# Substitutions in an antibody Fv modelled against a Naegleria ubiquitin-like protein

## The starting design

The starting design was an antibody Fv that lay across the strands of a ubiquitin-like domain-containing protein from Naegleria and reached the neighbouring helix. All structures and binding outcomes described here were computed, not measured.

Target: MSMYVRIKQFKTTIFLHCDPIDTVLQLKERIKQLLNISEEHQRLYAVVGDDELQNDATLEELKIANDAVLYLTRFNEESQTWENINIPQPASDYDDQNEEED

Starting design: VH: QVQLVQSGAEVKKPGASVKVSCRASGYTFLLYFISWVRQAPGQGLEWMGWIAPYDGHADYSQKLQGRVTMTTDTSTNTVYMELRTLQSDDTAVYYCARQAIIYDDDSDDYGLDVWGQGTTVTVSS VL: DVVMTQSPLSLPVTLGQPASISCRSSQSFDNEDDLNYFNWFQQGPGQSPRRLIYKISNRASGVPDRFSGSGSGTDFTLKISRVEAEDVGVYYCMQSLQLPLTFGGGTKVEIK

In silico complex, binder last:
């Protein structure tokens, strides 16, 4: 049984195939191969403001549904701090924002 | 130069299989899905599925589940789409197109941004 | 499955006149992230489709500025300000908000 999640890190989105029985660590392994971030420098969140997802939990145990958004933060080795979570904003009427008078 | 080059036209009988190739160049092959989209004569576009070259995982449209298989050869940056048990209504032009697995809000590389030239498959008795 | 409904299906246009194509989605694009998942494609006679507009309103590389896209929620519009002979073809909207990817039924633009 396959599913997918969208991993959001700041302005970047990763489309990630997975299975309900995959662990959070297995997701981090795939993210490492795509972004070259070691697993220990990754934190994943299902809900902004909640605790990070634990490596040994499965997606099924965490009740993560197909097409879910997960948030990724990276440890910044230079600053020795973790990134802030990027929170998506509500969409606006896009054409009004992009029109300019010539 | 980003490019997707497909194999040539095929004529098949009902019940046969066809395997179409799509060779990618000019970009990091592992970081883009290859979607397959077909177009029957005079009809619109129908997404068949996609494959991630990174891990070889494919998703297929429910309509074609069980008849289609997609595979990759990372040594030649090539994706294959095989459609089995062909019927006359599988007559179509088959396109491959890439879609970013990783994309930024500020970039223009998501969606089906580059398409192959198409491969005509004709199924006739 | 997300249904994309285009209108009109056929759009005969006089050269130099504007053209407008509508696409309605059965799923709303509510968040800024969702905007990434809406695209317009153009397919000239005998040609492969090419991406025309991404993220609702951004022109792909090499697309003339007479093409513009707009919309929000479930309703989207592609406009050609002055139709030229090379604009003849079929235009498709597409969503990648969720699998399966789905296209609109197409709008055939032709010169009358």
């Amino acid at each position: 049984m396959s599913m997918y999640v969208r991993i959001k890190q700041f302005k970047t989105t990763i489309f990630l195939h997975c299975d309900p029985i995959d662990t959070v660590l297995q997701l981090k392994e795939r993210i490492k191969q795509l972004l070259n971030i070691s697993e220990e420098h990754q934190r994943l969140y299902a809900v902004v403001g909640d605790d990070e997802l634990q490596n040994d939990a499965t997606l099924e145990e965490l009740k993560i549904a197909n097409d879910a958004v997960l948030y990724l933060t990276r440890f910044n080795e230079e600053s020795q701090t973790w990134e802030n979570i990027n929170i998506p904003q509500p969409a606006s009427d896009y054409d009004d924002q992009n029109e300019e008078e010539d | 130069q980003v490019q997707l080059v497909q194999s040539g036209a095929e004529v098949k009988k009902p019940g046969a299989s066809v395997k179409v190739s799509c060779r990618a160049s000019g970009y990091t092959f592992l970081l883009y899905f290859i979607s397959w989209v077909r177009q029957a004569p005079g009809q619109g576009l129908e997404w068949m599925g996609w494959i991630a070259p990174y891990d070889g995982h494919a998703d297929y449209s429910q309509k074609l589940q069980g008849r289609v298989t997609m595979t990759t050869d990372t040594s030649t940056n090539t994706v294959y789409m095989e459609l089995r048990t062909l019927q006359s209504d599988d007559t179509a032009v088959y396109y491959c197109a890439r879609q970013a697995i990783i994309y930024d809000d500020d970039s223009d590389d998501y969606g089906l941004d580059v398409w192959g030239q198409g491969t005509t498959v004709t199924v006739s008795s | 499955d997300v249904v994309m409904t285009q209108s009109p299906l056929s759009l005969p246009v006089t050269l130099g006149q504007p053209a407008s194509i509508s696409c309605r989605s059965s799923q709303s694009f509510d968040n800024e992230d969702d905007l990434n998942y809406f695209n317009w494609f153009q397919q000239g006679p005998g040609q492969s489709p090419r991406r025309l507009i991404y993220k609702i309103s951004n022109r792909a590389s090499g697309v003339p500025d007479r093409f513009s896209g707009s919309g929000s929620g479930t309703d989207f519009t592609l406009k050609i300000s002055r139709v030229e002979a090379e604009d003849v073809g079929v235009y498709y909207c597409m969503q990648s908000l969720q699998l399966p990817l789905t296209f609109g039924g197409g709008t055939k633009v032709e010169i009358k």

Residues are numbered sequentially along each chain. In CDR-H3, heavy-chain Ile101, Tyr103 and Asp105 made backbone hydrogen bonds with target Phe15, Thr13 and Lys11. Heavy-chain Phe33 and Trp50 covered target Phe15, while the light chain met target Tyr4, Arg6 and Lys8. Each mutant was made from, and compared with, the best design so far, called the incumbent.

## Heavy-chain Tyr54→Asn

Heavy-chain Tyr54, in CDR-H2, rested on Leu34 of the target helix. With Asn in its place, predicted affinity was essentially unchanged. Asn only grazed that leucine, suggesting that the ring contributed little in this pose.

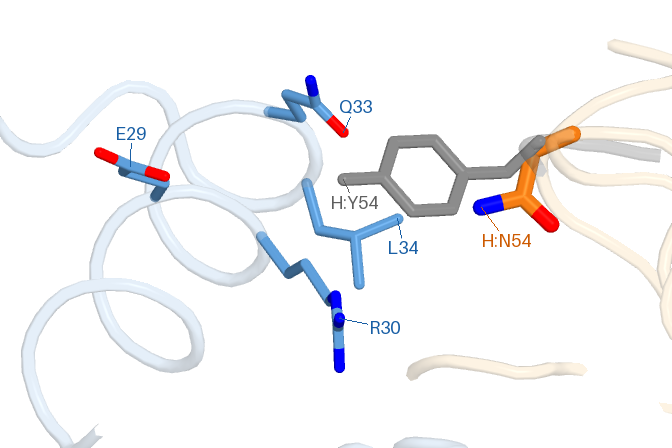
Heavy-chain Tyr54→Asn, with the old side chain gray, the new one orange, and target Glu29, Arg30, Gln33 and Leu34 blue. The close-ups each come from a single predicted structure, whose polar contacts are dashed; the text counts only contacts that most of the models share.

## Heavy-chain Tyr54→Trp

The same tyrosine, touching only target Leu34, was replaced with Trp. The modelled interface improved, and this mutant became the incumbent. The larger ring spanned target Leu16, Arg30, Gln33 and Leu34, probably burying more nonpolar surface.

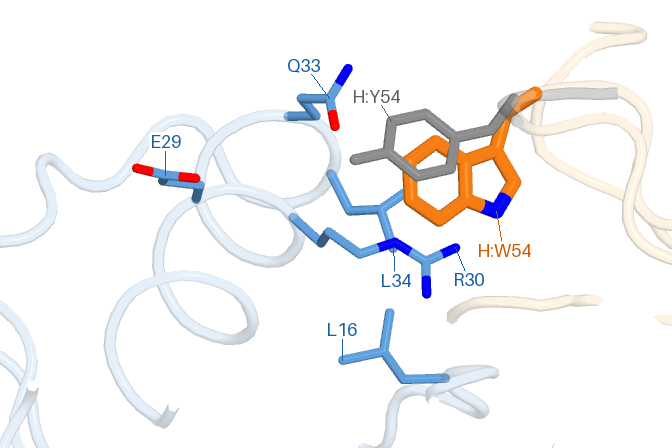
Heavy-chain Tyr54→Trp beside target Leu16, Arg30, Gln33 and Leu34.

## Heavy-chain Asp106→Asn and light-chain Tyr37→Trp

Heavy-chain Asp106 formed a salt bridge with target Lys11, and light-chain Tyr37, in CDR-L1, packed against and hydrogen-bonded to target Arg6. Substituting Asn and Trp, respectively, decreased predicted affinity. The uncharged Asn had no lasting contact, and Trp lay on target Thr13 and Phe15 instead. Either lost polar interaction could have been responsible.

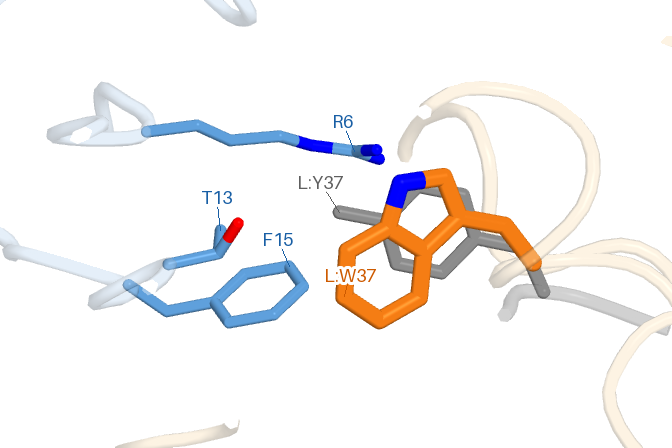
Light-chain Tyr37→Trp with target Arg6, Thr13 and Phe15.

## Heavy-chain Ile102→Val and Tyr110→Pro

In CDR-H3, heavy-chain Ile102 sat against target Ile14, Leu34 and Leu35, while heavy-chain Tyr110 brushed target Arg6. With Val and Pro at these positions, the modelled interface deteriorated. Val reached only target Ile14, and Pro made no steady contact. Reduced packing or a proline constraint on the loop may have contributed.

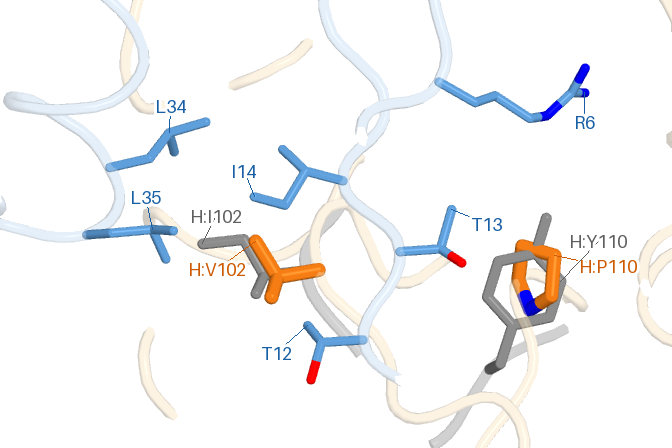
Heavy-chain Ile102→Val and Tyr110→Pro with target Arg6, Ile14, Leu34 and Leu35.

## Heavy-chain Tyr103→Glu

Heavy-chain Tyr103 engaged target Thr13 through both backbone and side chain. Predicted affinity decreased when it became Glu. The backbone bond survived but the packing did not, and light-chain Tyr37 lost its bond to target Arg6. A flexible, charged side chain was probably a poor cover for the strand.

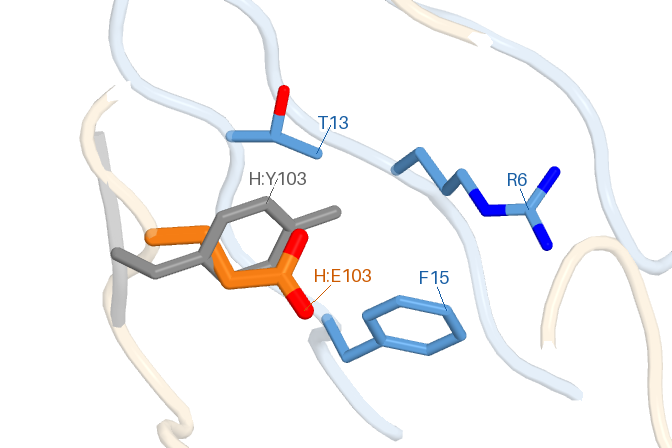
Heavy-chain Tyr103→Glu with target Arg6, Thr13 and Phe15.

## Heavy-chain Trp54→Tyr and light-chain Gln98→His

This mutant returned heavy-chain Trp54, spread over target Leu16 and the helix, to Tyr. It also put His at light-chain Gln98, in CDR-L3, which had skimmed target Tyr4, Arg6 and Asp67. The modelled interface improved, and both substitutions were carried forward.

His hydrogen-bonded to target Asp67, while Tyr retained target Gln33 and Leu34. The pose shifted: heavy-chain Phe33 and Trp50 gained contacts with target Tyr4, framework heavy-chain Trp47 met target Met1, and CDR-L1 lost backbone bonds to target Gln89 and Ala91. The new bond and the repositioning were both plausible causes.

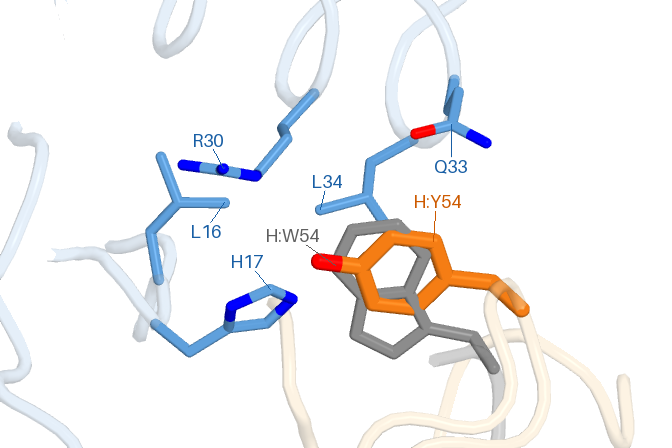
Heavy-chain Trp54→Tyr with target Leu16, Arg30, Gln33 and Leu34.

## Heavy-chain Leu30→Lys and Ile102→Val

Heavy-chain Leu30, in CDR-H1, had no stable target contact, whereas heavy-chain Ile102 lay on target Ile14, Leu34 and Leu35. Replacing them with Lys and Val increased predicted affinity, giving a new incumbent.

Lys bonded to the backbone of target Gln33, near the helix end where carbonyls often lack partners, and Val this time kept all three hydrophobic contacts. Heavy-chain Leu31 and Tyr54 gained target Leu34 and Arg30, respectively. Target Arg6 exchanged several light-chain hydrogen bonds for a salt bridge with light-chain Asp34. A closer fit on the helix may explain the gain, although neither substitution was tested alone.

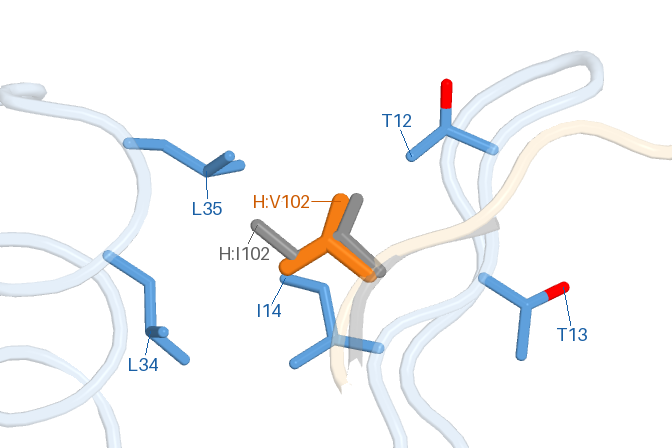
Heavy-chain Ile102→Val with target Ile14, Leu34 and Leu35.

## Heavy-chain Leu31→Glu and Trp50→Leu

Heavy-chain Leu31 touched target Leu34, and heavy-chain Trp50 covered target Tyr4 and Phe15, also hydrogen-bonding to the tyrosine. Changing them to Glu and Leu caused a large decrease in predicted affinity. Glu found no steady partner, Leu met only target His17, and the pose moved. The pair probably removed nonpolar support from both helix and sheet.

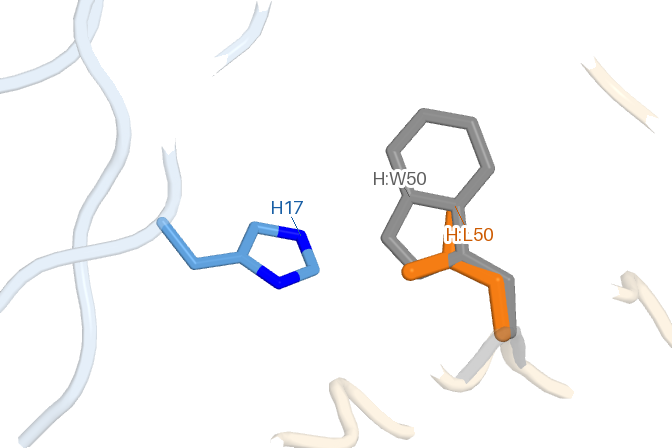
Heavy-chain Trp50→Leu near target His17, with the old binder superimposed on the new pose.

## Heavy-chain Tyr54→Trp and Asp55→Ser

Heavy-chain Tyr54 now lay along target Arg30, Gln33 and Leu34, and heavy-chain Asp55 hydrogen-bonded to target His17. With Trp and Ser there, the modelled interface deteriorated sharply. Trp added target Leu16, but Ser held no contact, and the pose shifted, separating heavy-chain Lys30 and Leu31 from the helix. The lost bond may have mattered, or the bulkier ring may no longer have suited its surroundings.

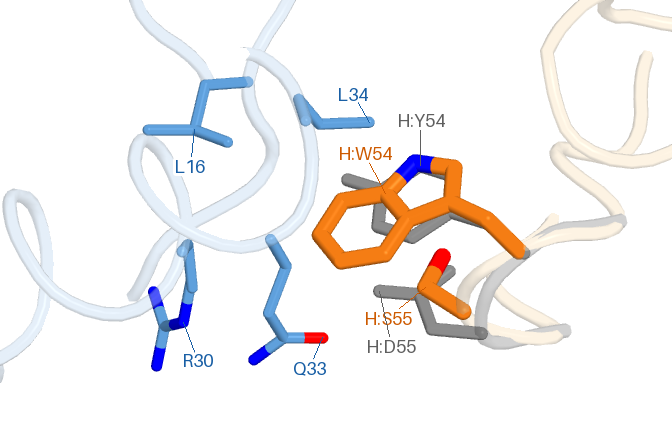
Heavy-chain Tyr54→Trp and Asp55→Ser with target Leu16, Arg30, Gln33 and Leu34, the old binder overlaid on the new pose.

## Heavy-chain His57→Phe and light-chain Asp33→Leu

Heavy-chain His57, in CDR-H2, bonded to target Ser2 and rested on target His17. Light-chain Asp33, in CDR-L1, formed salt bridges with target Arg6 and Lys8. Introducing Phe and Leu, respectively, left predicted affinity about level, and the incumbent stayed. Phe packed against both former partners, while Leu scarcely reached the lysine. Compensation seemed likely, as heavy-chain Asp105 paired with target Lys8 and light-chain Tyr37 and Leu97 bonded to target Arg6.

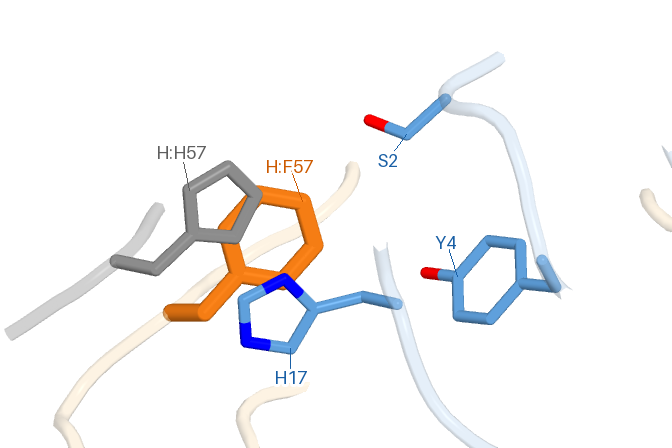
Heavy-chain His57→Phe with target Ser2, Tyr4 and His17.

## Heavy-chain Asp59→Val

Heavy-chain Asp59, in CDR-H2, hydrogen-bonded to target Ser2 and Tyr4 and touched target Met1. Its replacement by Val decreased predicted affinity. Only packing on target Tyr4 remained. Val cannot accept side-chain hydrogen bonds, which probably loosened the hold on the target's N-terminus.

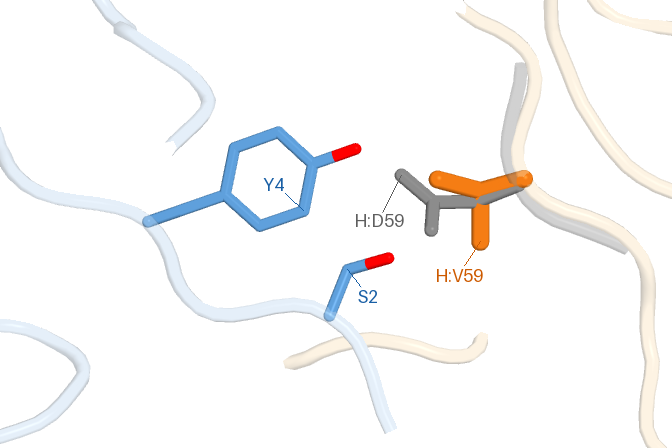
Heavy-chain Asp59→Val with target Ser2 and Tyr4, the old binder superimposed on the new pose.

## Heavy-chain His57→Phe and light-chain Asp34→Tyr

Heavy-chain His57, the partner of target Ser2 and His17, again became Phe, while light-chain Asp34, salt-bridged to target Arg6, became Tyr. The modelled interface neither improved nor deteriorated appreciably, and the mutant was not retained. Phe packed as before, and Tyr made no persistent contact. New bonds from light-chain Tyr37 and Leu97 to target Arg6 may have offset the lost bridge.

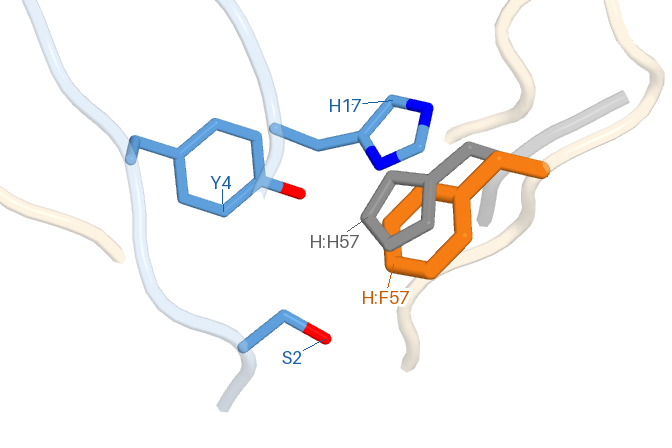
Heavy-chain His57→Phe with target Ser2, Tyr4 and His17, the old binder overlaid on the new pose.

## Heavy-chain Tyr54→Thr

Thr replaced the heavy-chain Tyr54 ring lying on target Arg30, Gln33 and Leu34. Predicted affinity decreased steeply. Thr only just reached the leucine, and the pose shifted. Asn had been tolerated when this tyrosine touched the leucine alone, so the incumbent had apparently come to depend on the ring's broader contact.

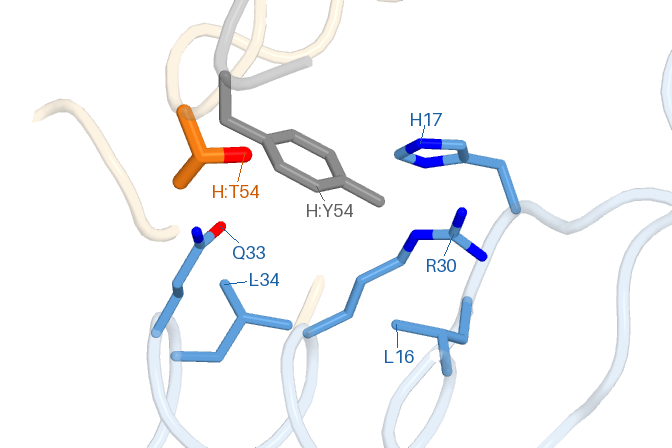
Heavy-chain Tyr54→Thr with target Arg30, Gln33 and Leu34.

## Heavy-chain Tyr54→Val

The same helix-facing tyrosine was exchanged for the nonpolar Val. A severe deterioration of the modelled interface followed. Val touched target Gln33 and Leu34 but missed Arg30, and heavy-chain His57 and Asp59 each lost a bond to target Ser2. Hydrophobicity without the ring's reach appeared insufficient.

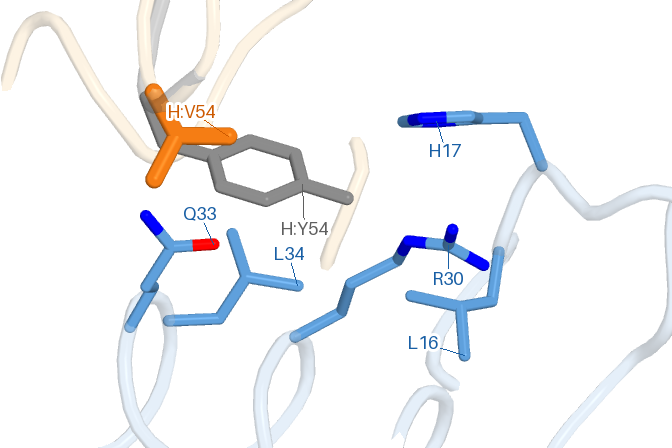
Heavy-chain Tyr54→Val with target Arg30, Gln33 and Leu34.

## Heavy-chain Phe33→Arg and light-chain Leu99→Ala

Heavy-chain Phe33, in CDR-H1, contacted target Tyr4 and Phe15, and light-chain Leu99, in CDR-L3, contacted target Met1 and Tyr4. With Arg and Ala, respectively, predicted affinity decreased greatly. Arg kept only target Phe15 and Ala only target Tyr4. A charge against the aromatic patch, thinner packing at the N-terminus, or both could account for this.

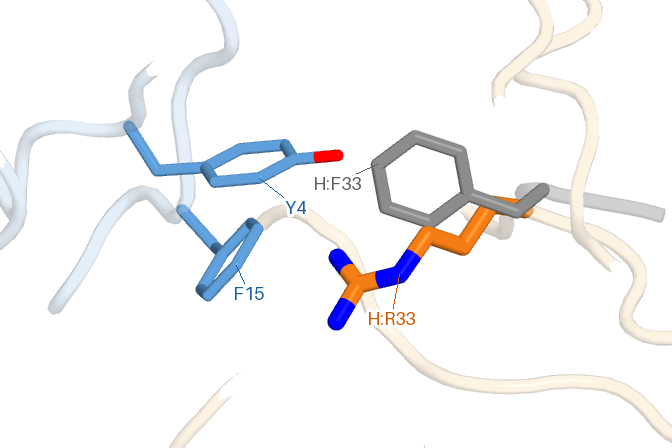
Heavy-chain Phe33→Arg with target Tyr4 and Phe15.

## Heavy-chain Leu31→Ile and Tyr54→Phe

Heavy-chain Leu31, on target Leu34, became Ile, and heavy-chain Tyr54, on target Arg30, Gln33 and Leu34, became Phe. The modelled interface deteriorated. Both residues kept their partners, so the contacts did not explain the result.

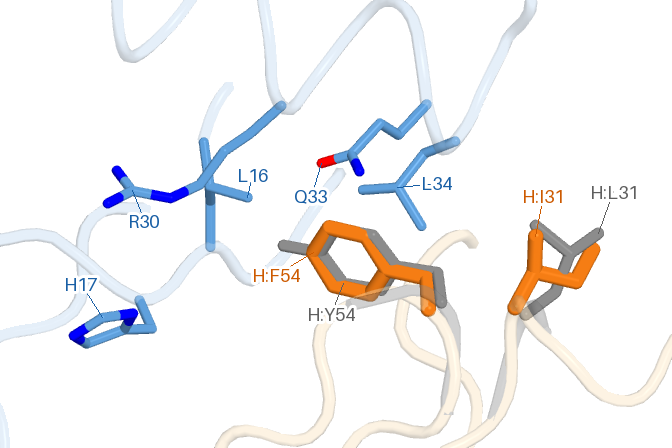
Heavy-chain Leu31→Ile and Tyr54→Phe with target Arg30, Gln33 and Leu34.

## Heavy-chain Tyr103→Asp

Asp was substituted for heavy-chain Tyr103, which still packed against and backbone-bonded to target Thr13. Predicted affinity decreased. As with Glu, only the backbone bond persisted, supporting the inference that the ring's packing mattered.

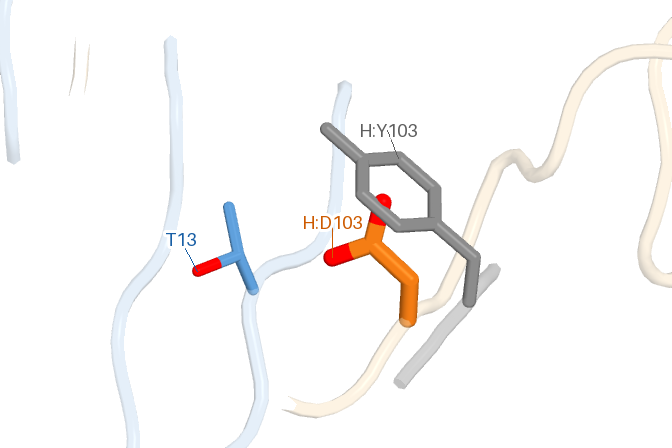
Heavy-chain Tyr103→Asp beside target Thr13.

## Heavy-chain Phe33→Leu and light-chain Asp33→Leu

Leu replaced both heavy-chain Phe33, on target Tyr4 and Phe15, and light-chain Asp33, paired with target Arg6 and Lys8. Predicted affinity changed little, and the incumbent was kept. The heavy-chain Leu retained target Phe15, the light-chain Leu met target Val69, and heavy-chain Asp105 again took up target Lys8. Nonpolar cover and a substitute salt bridge seemed to suffice.

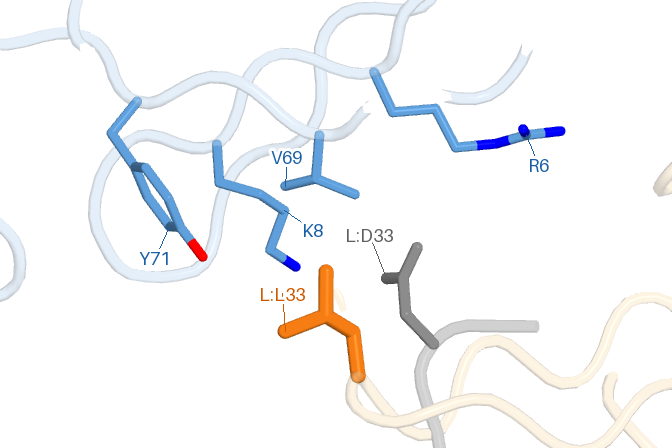
Light-chain Asp33→Leu with target Arg6, Lys8, Val69 and Tyr71.

## The final design

The best design overall carried heavy-chain Leu30→Lys and Ile102→Val and light-chain Gln98→His, with heavy-chain position 54 back at Tyr. Its modelled interface was confidently predicted and greatly improved over the start.

Final design: VH: QVQLVQSGAEVKKPGASVKVSCRASGYTFKLYFISWVRQAPGQGLEWMGWIAPYDGHADYSQKLQGRVTMTTDTSTNTVYMELRTLQSDDTAVYYCARQAIVYDDDSDDYGLDVWGQGTTVTVSS VL: DVVMTQSPLSLPVTLGQPASISCRSSQSFDNEDDLNYFNWFQQGPGQSPRRLIYKISNRASGVPDRFSGSGSGTDFTLKISRVEAEDVGVYYCMQSLHLPLTFGGGTKVEIK

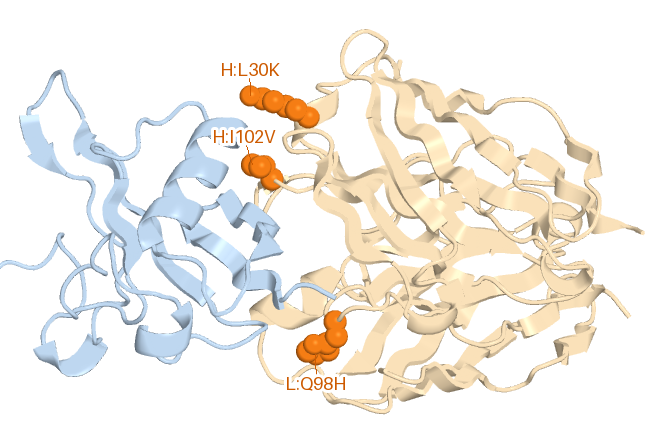
The final complex, with the target pale blue, the binder pale orange, and side chains that differ from the start as orange spheres.

## What the predictions favored

The predictions favored CDR-H3 backbone pairing along target Lys11 to Phe15, with Tyr rather than an acid at heavy-chain 103. On the helix, they favored Tyr at heavy-chain 54 and nonpolar side chains at heavy-chain 31 and 102 around target Leu34. Small residues at heavy-chain 54 were costly in the final pose, and Trp helped only in the earlier setting.

Target Tyr4 and Phe15 appeared to need hydrophobic cover from heavy-chain Trp50 and from Phe or Leu at heavy-chain 33, with light-chain Leu99 alongside. Paired substitutions that combined a new charge at heavy-chain 31 or 33 with a smaller nonpolar residue in this cover were strongly disfavored.

Among polar contacts, heavy-chain Asp59 at target Ser2 and Tyr4 had the most direct support. Heavy-chain Lys30 at the helix end, heavy-chain Asp55 at target His17 and light-chain His98 at target Asp67 were supported only by paired substitutions. Heavy-chain 57 accepted His or Phe, and either acid at light-chain 33 or 34 appeared replaceable when other residues engaged the target's basic side chains.